Scientist: The target is bacterial peptide deformylase: MAILPIYEVPHPILKQVAAPVARVDERVVRLLEDMAETMYAAPGIGLAAPQVGVSERILVTAVPVREGVSREEEADEELGSRSYLTELVNPVITEADGLCVFDEGCLSVPDMVVEVERASRIVIEALDRHGQLFSFEAHGFYAVVFQHEMDHLDGRTLVDRLSPLKRRMYLKKLKKRRRNGPGSDERPAVAGS

The starting minibinder is: EKISLYDFFRIILKRIAKAKGSSPEIIKEALEILSEEYSLPDFDIKRLREKLRQYGVDFKLYM

Colleague: Every structure and binding outcome here is predicted by computation, and none is measured.

Scientist: Could you tell me whether Asp7Lys with Met63Gln improves this binder's affinity?

Colleague: No, predicted affinity drops, so the start remains the incumbent. The binder's terminal Met63 nestles among target residues including Phe102, Phe141 and Val144. Glutamine gains backbone hydrogen bonds but leaves those nonpolar partners. That loss may outweigh any relief from removing binder Asp7's negative charge beside target Glu74, which Lys7 only grazes.

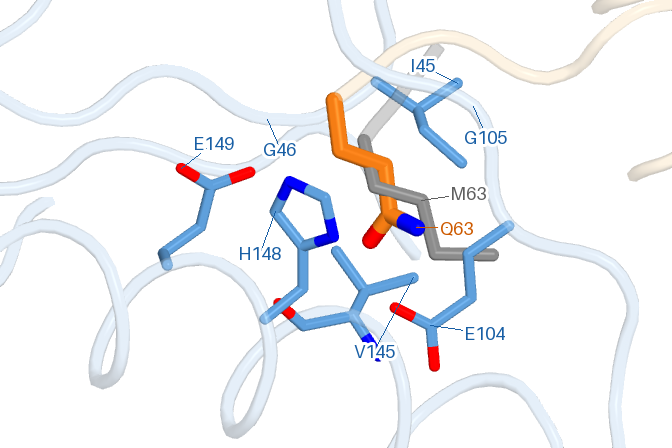
Met63Gln near target Ile45, Val145 and His148, with the old side chain gray, the new one orange and target residues blue. Throughout, dashed lines are the polar contacts of just the one model drawn; the text follows the consensus of the predictions, so the two can differ.

Scientist: Should Ile45Thr with Met63Arg be avoided?

Colleague: Yes, predicted binding drops sharply. Binder Thr45 gains a hydrogen bond to target Asp103, but Arg63 loses methionine's contacts with target Ile45, Phe102 and Val144. Binder Lys46 also loses its salt bridge to target Glu115. Like glutamine, arginine is probably too polar for this pocket, though neither edit is isolated.

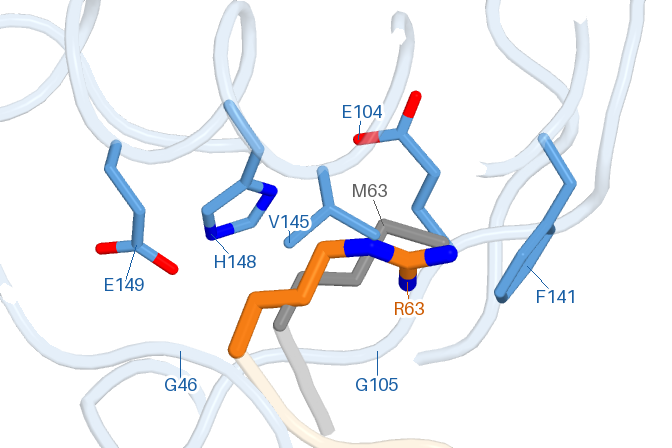
Met63Arg near target Glu104, Phe141, Val145 and His148.

Scientist: Does the Lys60Glu, Tyr62Phe design retain less affinity than the incumbent?

Colleague: Yes, it is predicted to retain less. Binder Phe62 preserves tyrosine's contacts, whereas Glu60 withdraws from target Val113, and binder Arg49 loses its salt bridge to target Asp103. The charge reversal therefore looks the likelier cause.

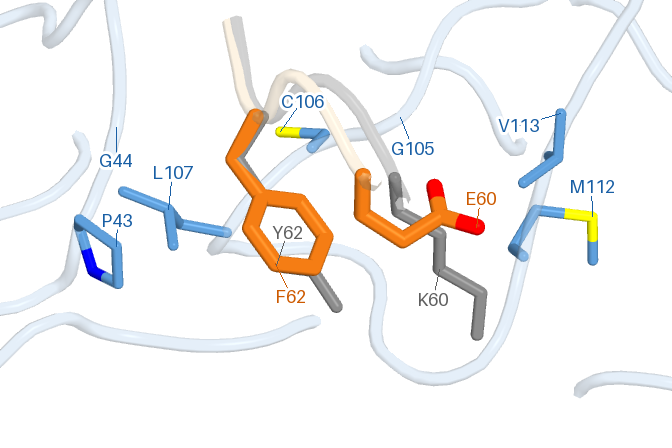
Tyr62Phe and Lys60Glu near target Cys106, Leu107 and Val113.

Scientist: Would Arg15Lys with Lys18His hurt the binder's grip?

Colleague: Yes, it would greatly weaken predicted binding. Binder Arg15 hydrogen-bonds to the target backbone at Tyr40 and Gly44. Lysine keeps the charge but makes neither bond, probably for want of arginine's reach and branched donor group. His18 also gives up the salt bridge to target Glu77, so both edits may contribute.

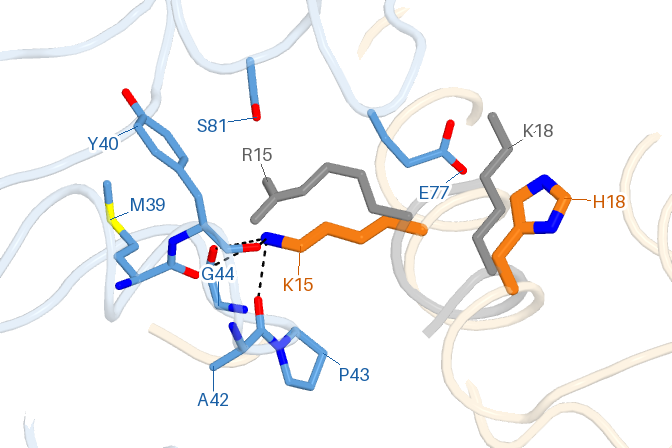
Arg15Lys and Lys18His near target Tyr40, Pro43, Gly44 and Glu77.

Scientist: Rate Glu1Met with Ile16Tyr as a modification to binding.

Colleague: Most likely harmful, by the prediction. Binder residue 1 only skims the target either way. Tyr16 settles against target Pro43, but neighboring binder Arg15 loses its bond to target Tyr40, and binder Leu5 leaves target Phe141. The new contact apparently fails to compensate.

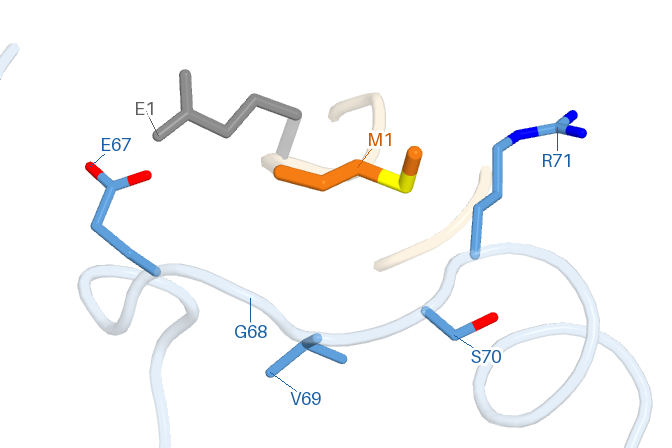
Glu1Met near target Glu67, Gly68 and Val69.

Scientist: Would the Asp7Glu, Ile12Tyr design outcompete the incumbent?

Colleague: Yes, plausibly: predicted binding improves, and both edits carry forward. In the binder's first helix, Ile12 touches only target Ile45. Tyrosine keeps that contact, leans on target Pro43 and hydrogen-bonds to its backbone. Binder Glu7 still sits near a like charge, now target Asp76, so tyrosine's combination of ring and hydroxyl seems the likelier benefit, though it isn't isolated.

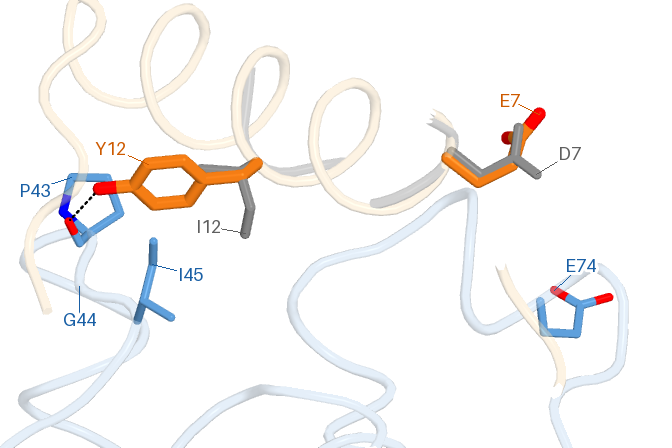
Ile12Tyr and Asp7Glu near target Pro43, Ile45 and Glu74.

Scientist: Can you tell me whether Lys14Arg with Arg15Glu improves affinity?

Colleague: No, computed affinity drops. Binder residue 14 only brushes target Glu77 in either form. Glu15 finds hydrogen bonds to target Ser81 but forfeits arginine's bonds to the target backbone at Met39, Tyr40 and Gly44. Together with the lysine design, this suggests that those backbone carbonyls favor arginine's donor group.

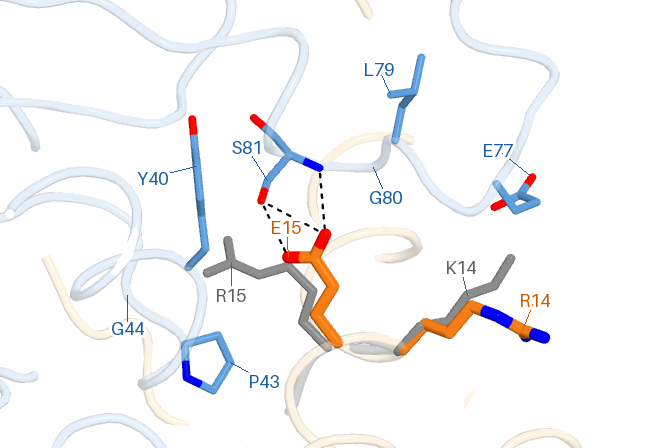
Arg15Glu and Lys14Arg near target Tyr40, Gly44, Glu77 and Ser81.

Scientist: Should Ile45Tyr with Tyr62Glu be avoided?

Colleague: No, the pair boosts predicted binding and joins the incumbent. In the binder's tail, Glu62 keeps the backbone bond to target Ile45 and adds hydrogen bonds to the target backbone at Cys106 and Leu107, whose amide groups plausibly suit a carboxylate. In the binder's third helix, residue 45 trades contact with target Phe102 for Asp103. Either edit could contribute.

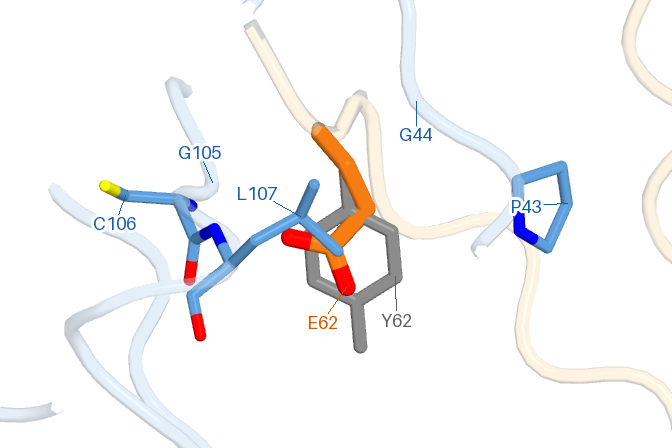
Tyr62Glu near target Gly105, Cys106 and Leu107.

Scientist: Does the Phe9Met, Ser35Leu design retain less affinity than the incumbent?

Colleague: Yes, far less, as modelled. Binder Phe9 rests against target Phe141, whereas methionine finds no lasting partner. Binder Ile3 and Arg15 also lose hydrogen bonds to target Tyr142 and Met39, respectively. Residue 35, in the binder's second helix, stays off the target, so the contacts cannot explain its share.

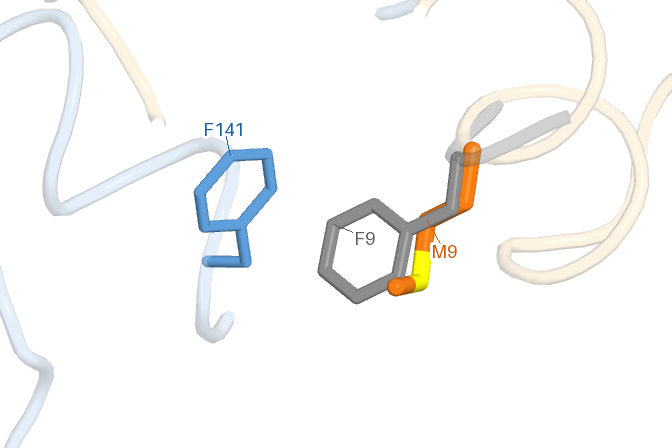
Phe9Met near target Phe141.

Scientist: Would Ile3Glu with Glu7Arg hurt the binder's grip?

Colleague: No, it would improve the predicted grip, and this design becomes the incumbent. Binder Glu7 has no stable partner, while Arg7 forms a salt bridge with target Glu74. Glu3 surrenders isoleucine's contacts with target Pro64, Tyr84 and Tyr142, but binder Ser4 and Leu5 gain contacts with that last tyrosine. Charge pairing and the rearranged start of the helix may both help.

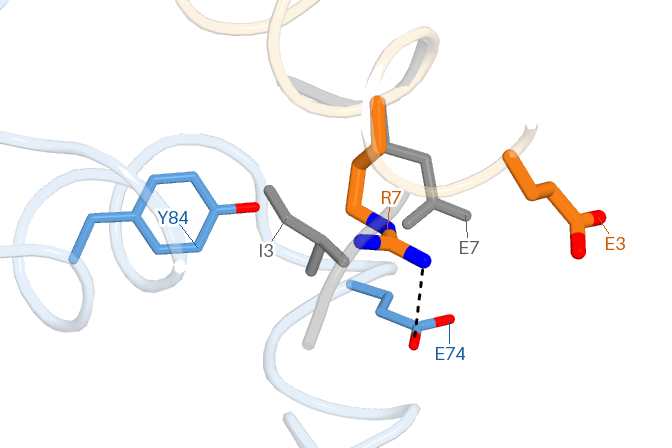
Ile3Glu and Glu7Arg near target Glu74 and Tyr84, with the old binder laid onto the new pose.

Scientist: How would you rate Ile11Glu with Leu61Val?

Colleague: Harmful to predicted binding, most likely. Binder Ile11 lies against target Glu77 and Tyr84. Glutamate loses the tyrosine and puts an acid beside an acid, which is probably unfavorable. Val61 retains leucine's contacts and adds target Phe102, though the shorter side chain may carry its own cost.

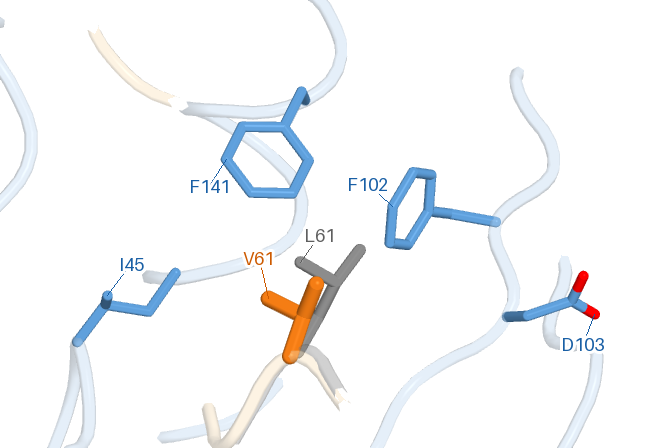
Leu61Val near target Ile45, Phe102 and Phe141.

Scientist: Would a design pairing Phe9Met with Leu61Val outcompete the incumbent?

Colleague: No, it is expected to lose. Binder residue 9 now lacks a lasting target contact both before and after the edit. Val61 again keeps target Ile45, Gly105 and Phe141 while adding Phe102. The contacts don't explain this decline.

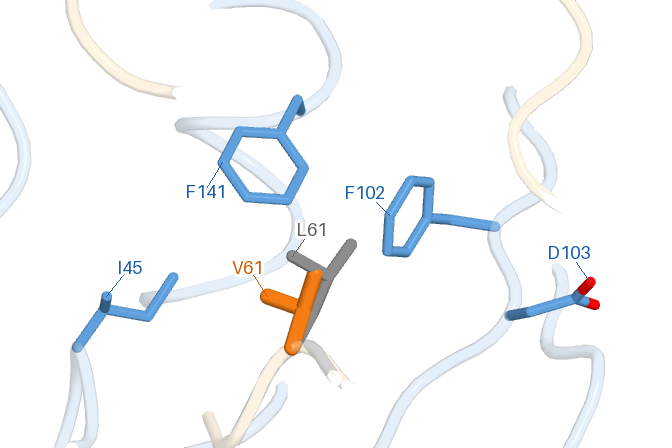
Leu61Val with target Ile45, Phe102, Asp103 and Phe141.

Scientist: I'd like to know whether Phe8Val with Ile16Tyr improves affinity.

Colleague: No, modelled affinity drops. Binder Phe8 fills a hydrophobic patch formed by target Ile45, Val63, Tyr84, Phe141 and Tyr142. Valine keeps the tyrosines and picks up target Pro64 but loses the rest, probably because it is too small to span them. Tyr16 again reaches target Pro43 without rescuing the design.

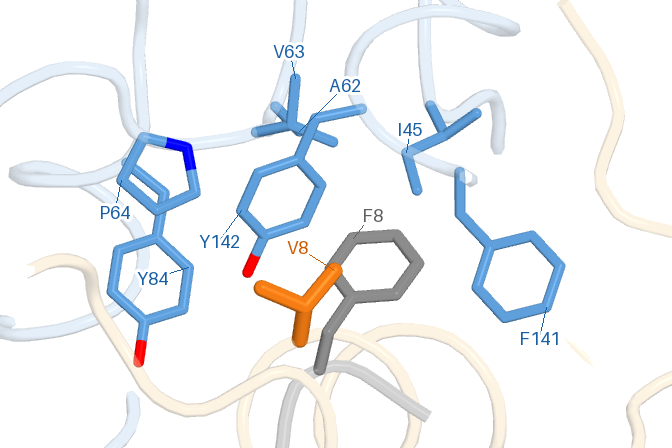
Phe8Val near target Ile45, Val63, Tyr84, Phe141 and Tyr142.

Scientist: Should Phe9Met with Tyr45Ser be avoided?

Colleague: Yes, predicted binding drops. Binder Tyr45 rests on target Asp103, which serine scarcely reaches, and binder Lys46 loses its salt bridge to that same aspartate. The ring may support this edge of the interface. However, Met9, which makes no lasting target contact, appears only in losing designs so far and may share the blame.

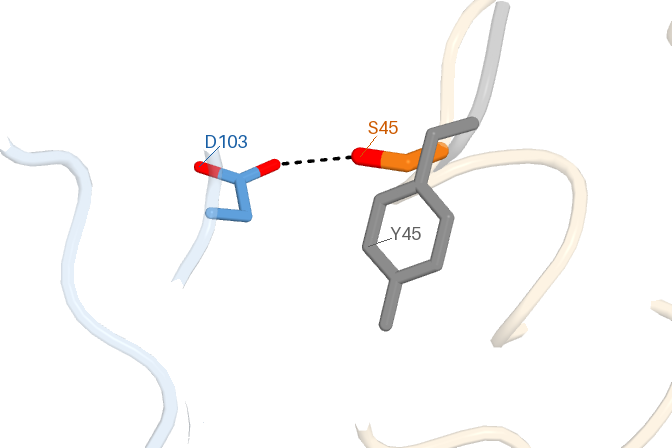
Tyr45Ser near target Asp103.

Scientist: Does the Leu5Glu, Ile11Glu design retain less affinity than the incumbent?

Colleague: Yes, it retains less in the prediction. Binder Glu5 keeps a backbone hydrogen bond to target Tyr142 but loses leucine's packing against that ring and target Phe141. Glu11 again lets go of target Tyr84. Both edits put charge against aromatic surfaces that seem to prefer nonpolar partners.

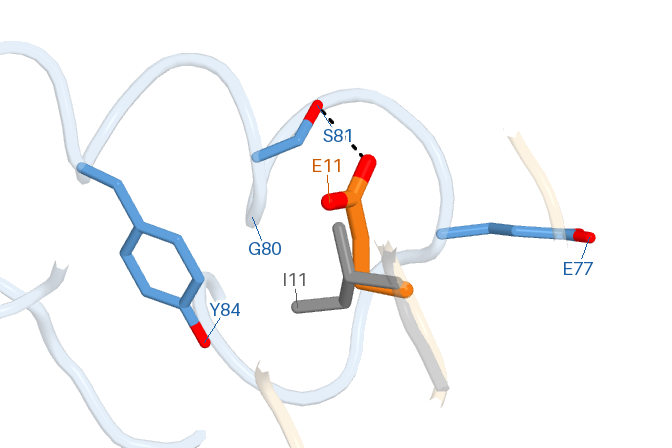
Ile11Glu near target Glu77, Ser81 and Tyr84.

Scientist: Would Leu5Arg with Lys18Leu hurt the binder's grip?

Colleague: Yes, it would weaken computed binding. Binder Arg5 loses target Phe141 and only glances off Tyr142, so neither charge seems to replace leucine well. Leu18 also cannot form the salt bridge that the incumbent's lysine makes with target Glu78.

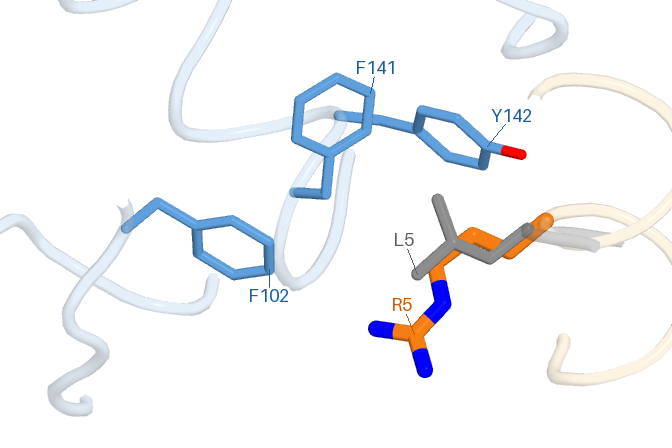
Leu5Arg near target Phe102, Phe141 and Tyr142.

Scientist: Rate Leu40Lys with Lys60Ala as a modification to binding.

Colleague: Most likely harmful, as modelled. Binder Lys60 lies along target Gly105 and Val113 and hydrogen-bonds to the target backbone at Val109. Alanine keeps only a faint touch on Val113, and binder Glu62 loses its bond to target Leu107. Binder residue 40 has no persistent target contact either way, so shortening Lys60 is the likelier cause.

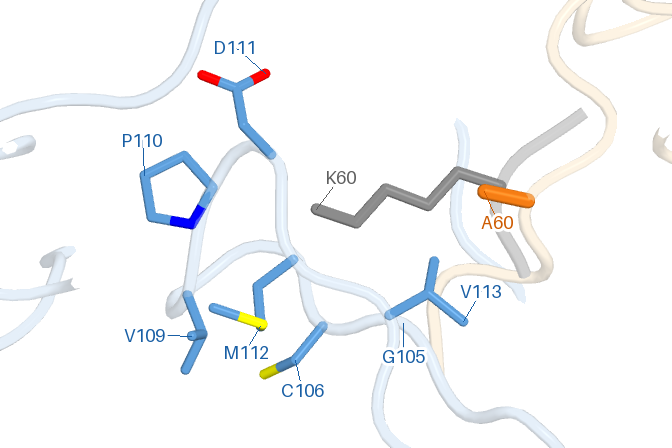
Lys60Ala near target Gly105, Val109 and Val113.

Scientist: Would the Leu5Glu, Lys60Ala design outcompete the incumbent?

Colleague: No, it is predicted to lose by a wide margin. Binder Ala60 again gives up target Gly105 and Val109. Glu5 loses leucine's hold on target Phe141 and Tyr142, and binder Ser4's hydrogen bonds to that tyrosine disappear too. Loosening separate anchors at once may explain the size of the fall.

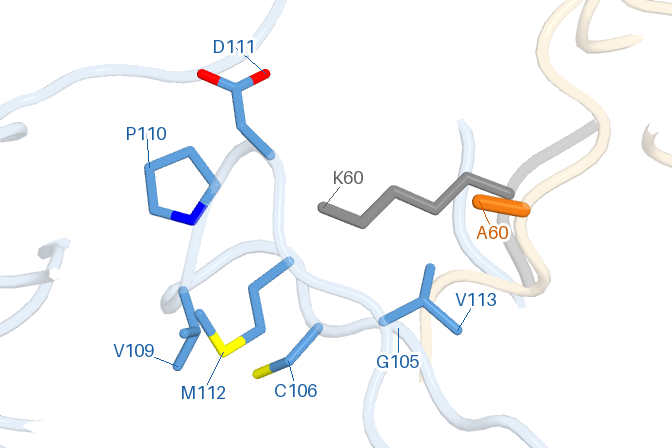
Lys60Ala beside the target loop that includes Gly105, Val109 and Val113.

Scientist: Which design is best overall?

Colleague: The incumbent, carrying Ile3Glu, Asp7Arg, Ile12Tyr, Ile45Tyr and Tyr62Glu relative to the start. Its predicted binding is far better than the start's, and its interface is confidently modelled. Its sequence is: EKESLYRFFRIYLKRIAKAKGSSPEIIKEALEILSEEYSLPDFDYKRLREKLRQYGVDFKLEM

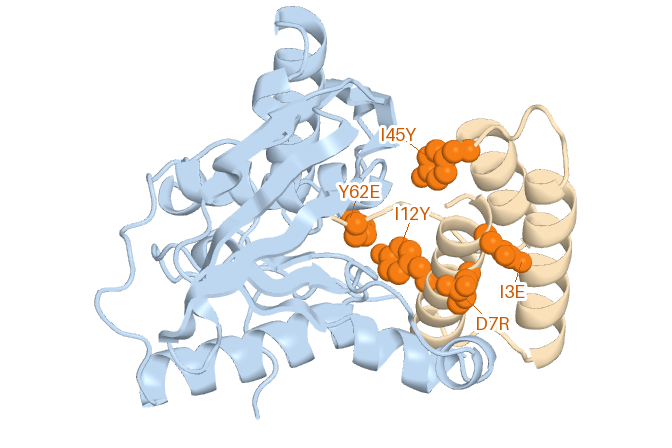
The final complex, with the target pale blue, the binder pale orange and side chains that differ from the start as orange spheres.

Scientist: What does this target want from a binder?

Colleague: Because the edits come in pairs, individual preferences are inferences. Along the binder's first helix, the predictions favor nonpolar Leu5, Phe8 and Ile11 against the target's aromatic patch of Tyr84, Phe141 and Tyr142. They favor hydrogen-bond donors, binder Tyr12 and Arg15, facing the target backbone around Pro43, and positive side chains such as binder Arg7 and Lys18 facing the target's acidic stretch from Glu74 to Glu78.

In the binder's tail, they favor a long Lys60 reaching target Val109, Leu61 beside target Ile45, a carboxylate at 62 meeting the target backbone at Cys106 and Leu107, and hydrophobic Met63 in the pocket by target Val144. Binder Tyr45 and Lys46 support the edge at target Asp103.

The predictions argue against charges at binder positions 5 and 11, polar replacements for Met63, small side chains at 8, 45 and 60, and giving up Arg15. They also favor keeping binder Phe9 over methionine and Leu61 over valine, even where the contacts offer no clear reason.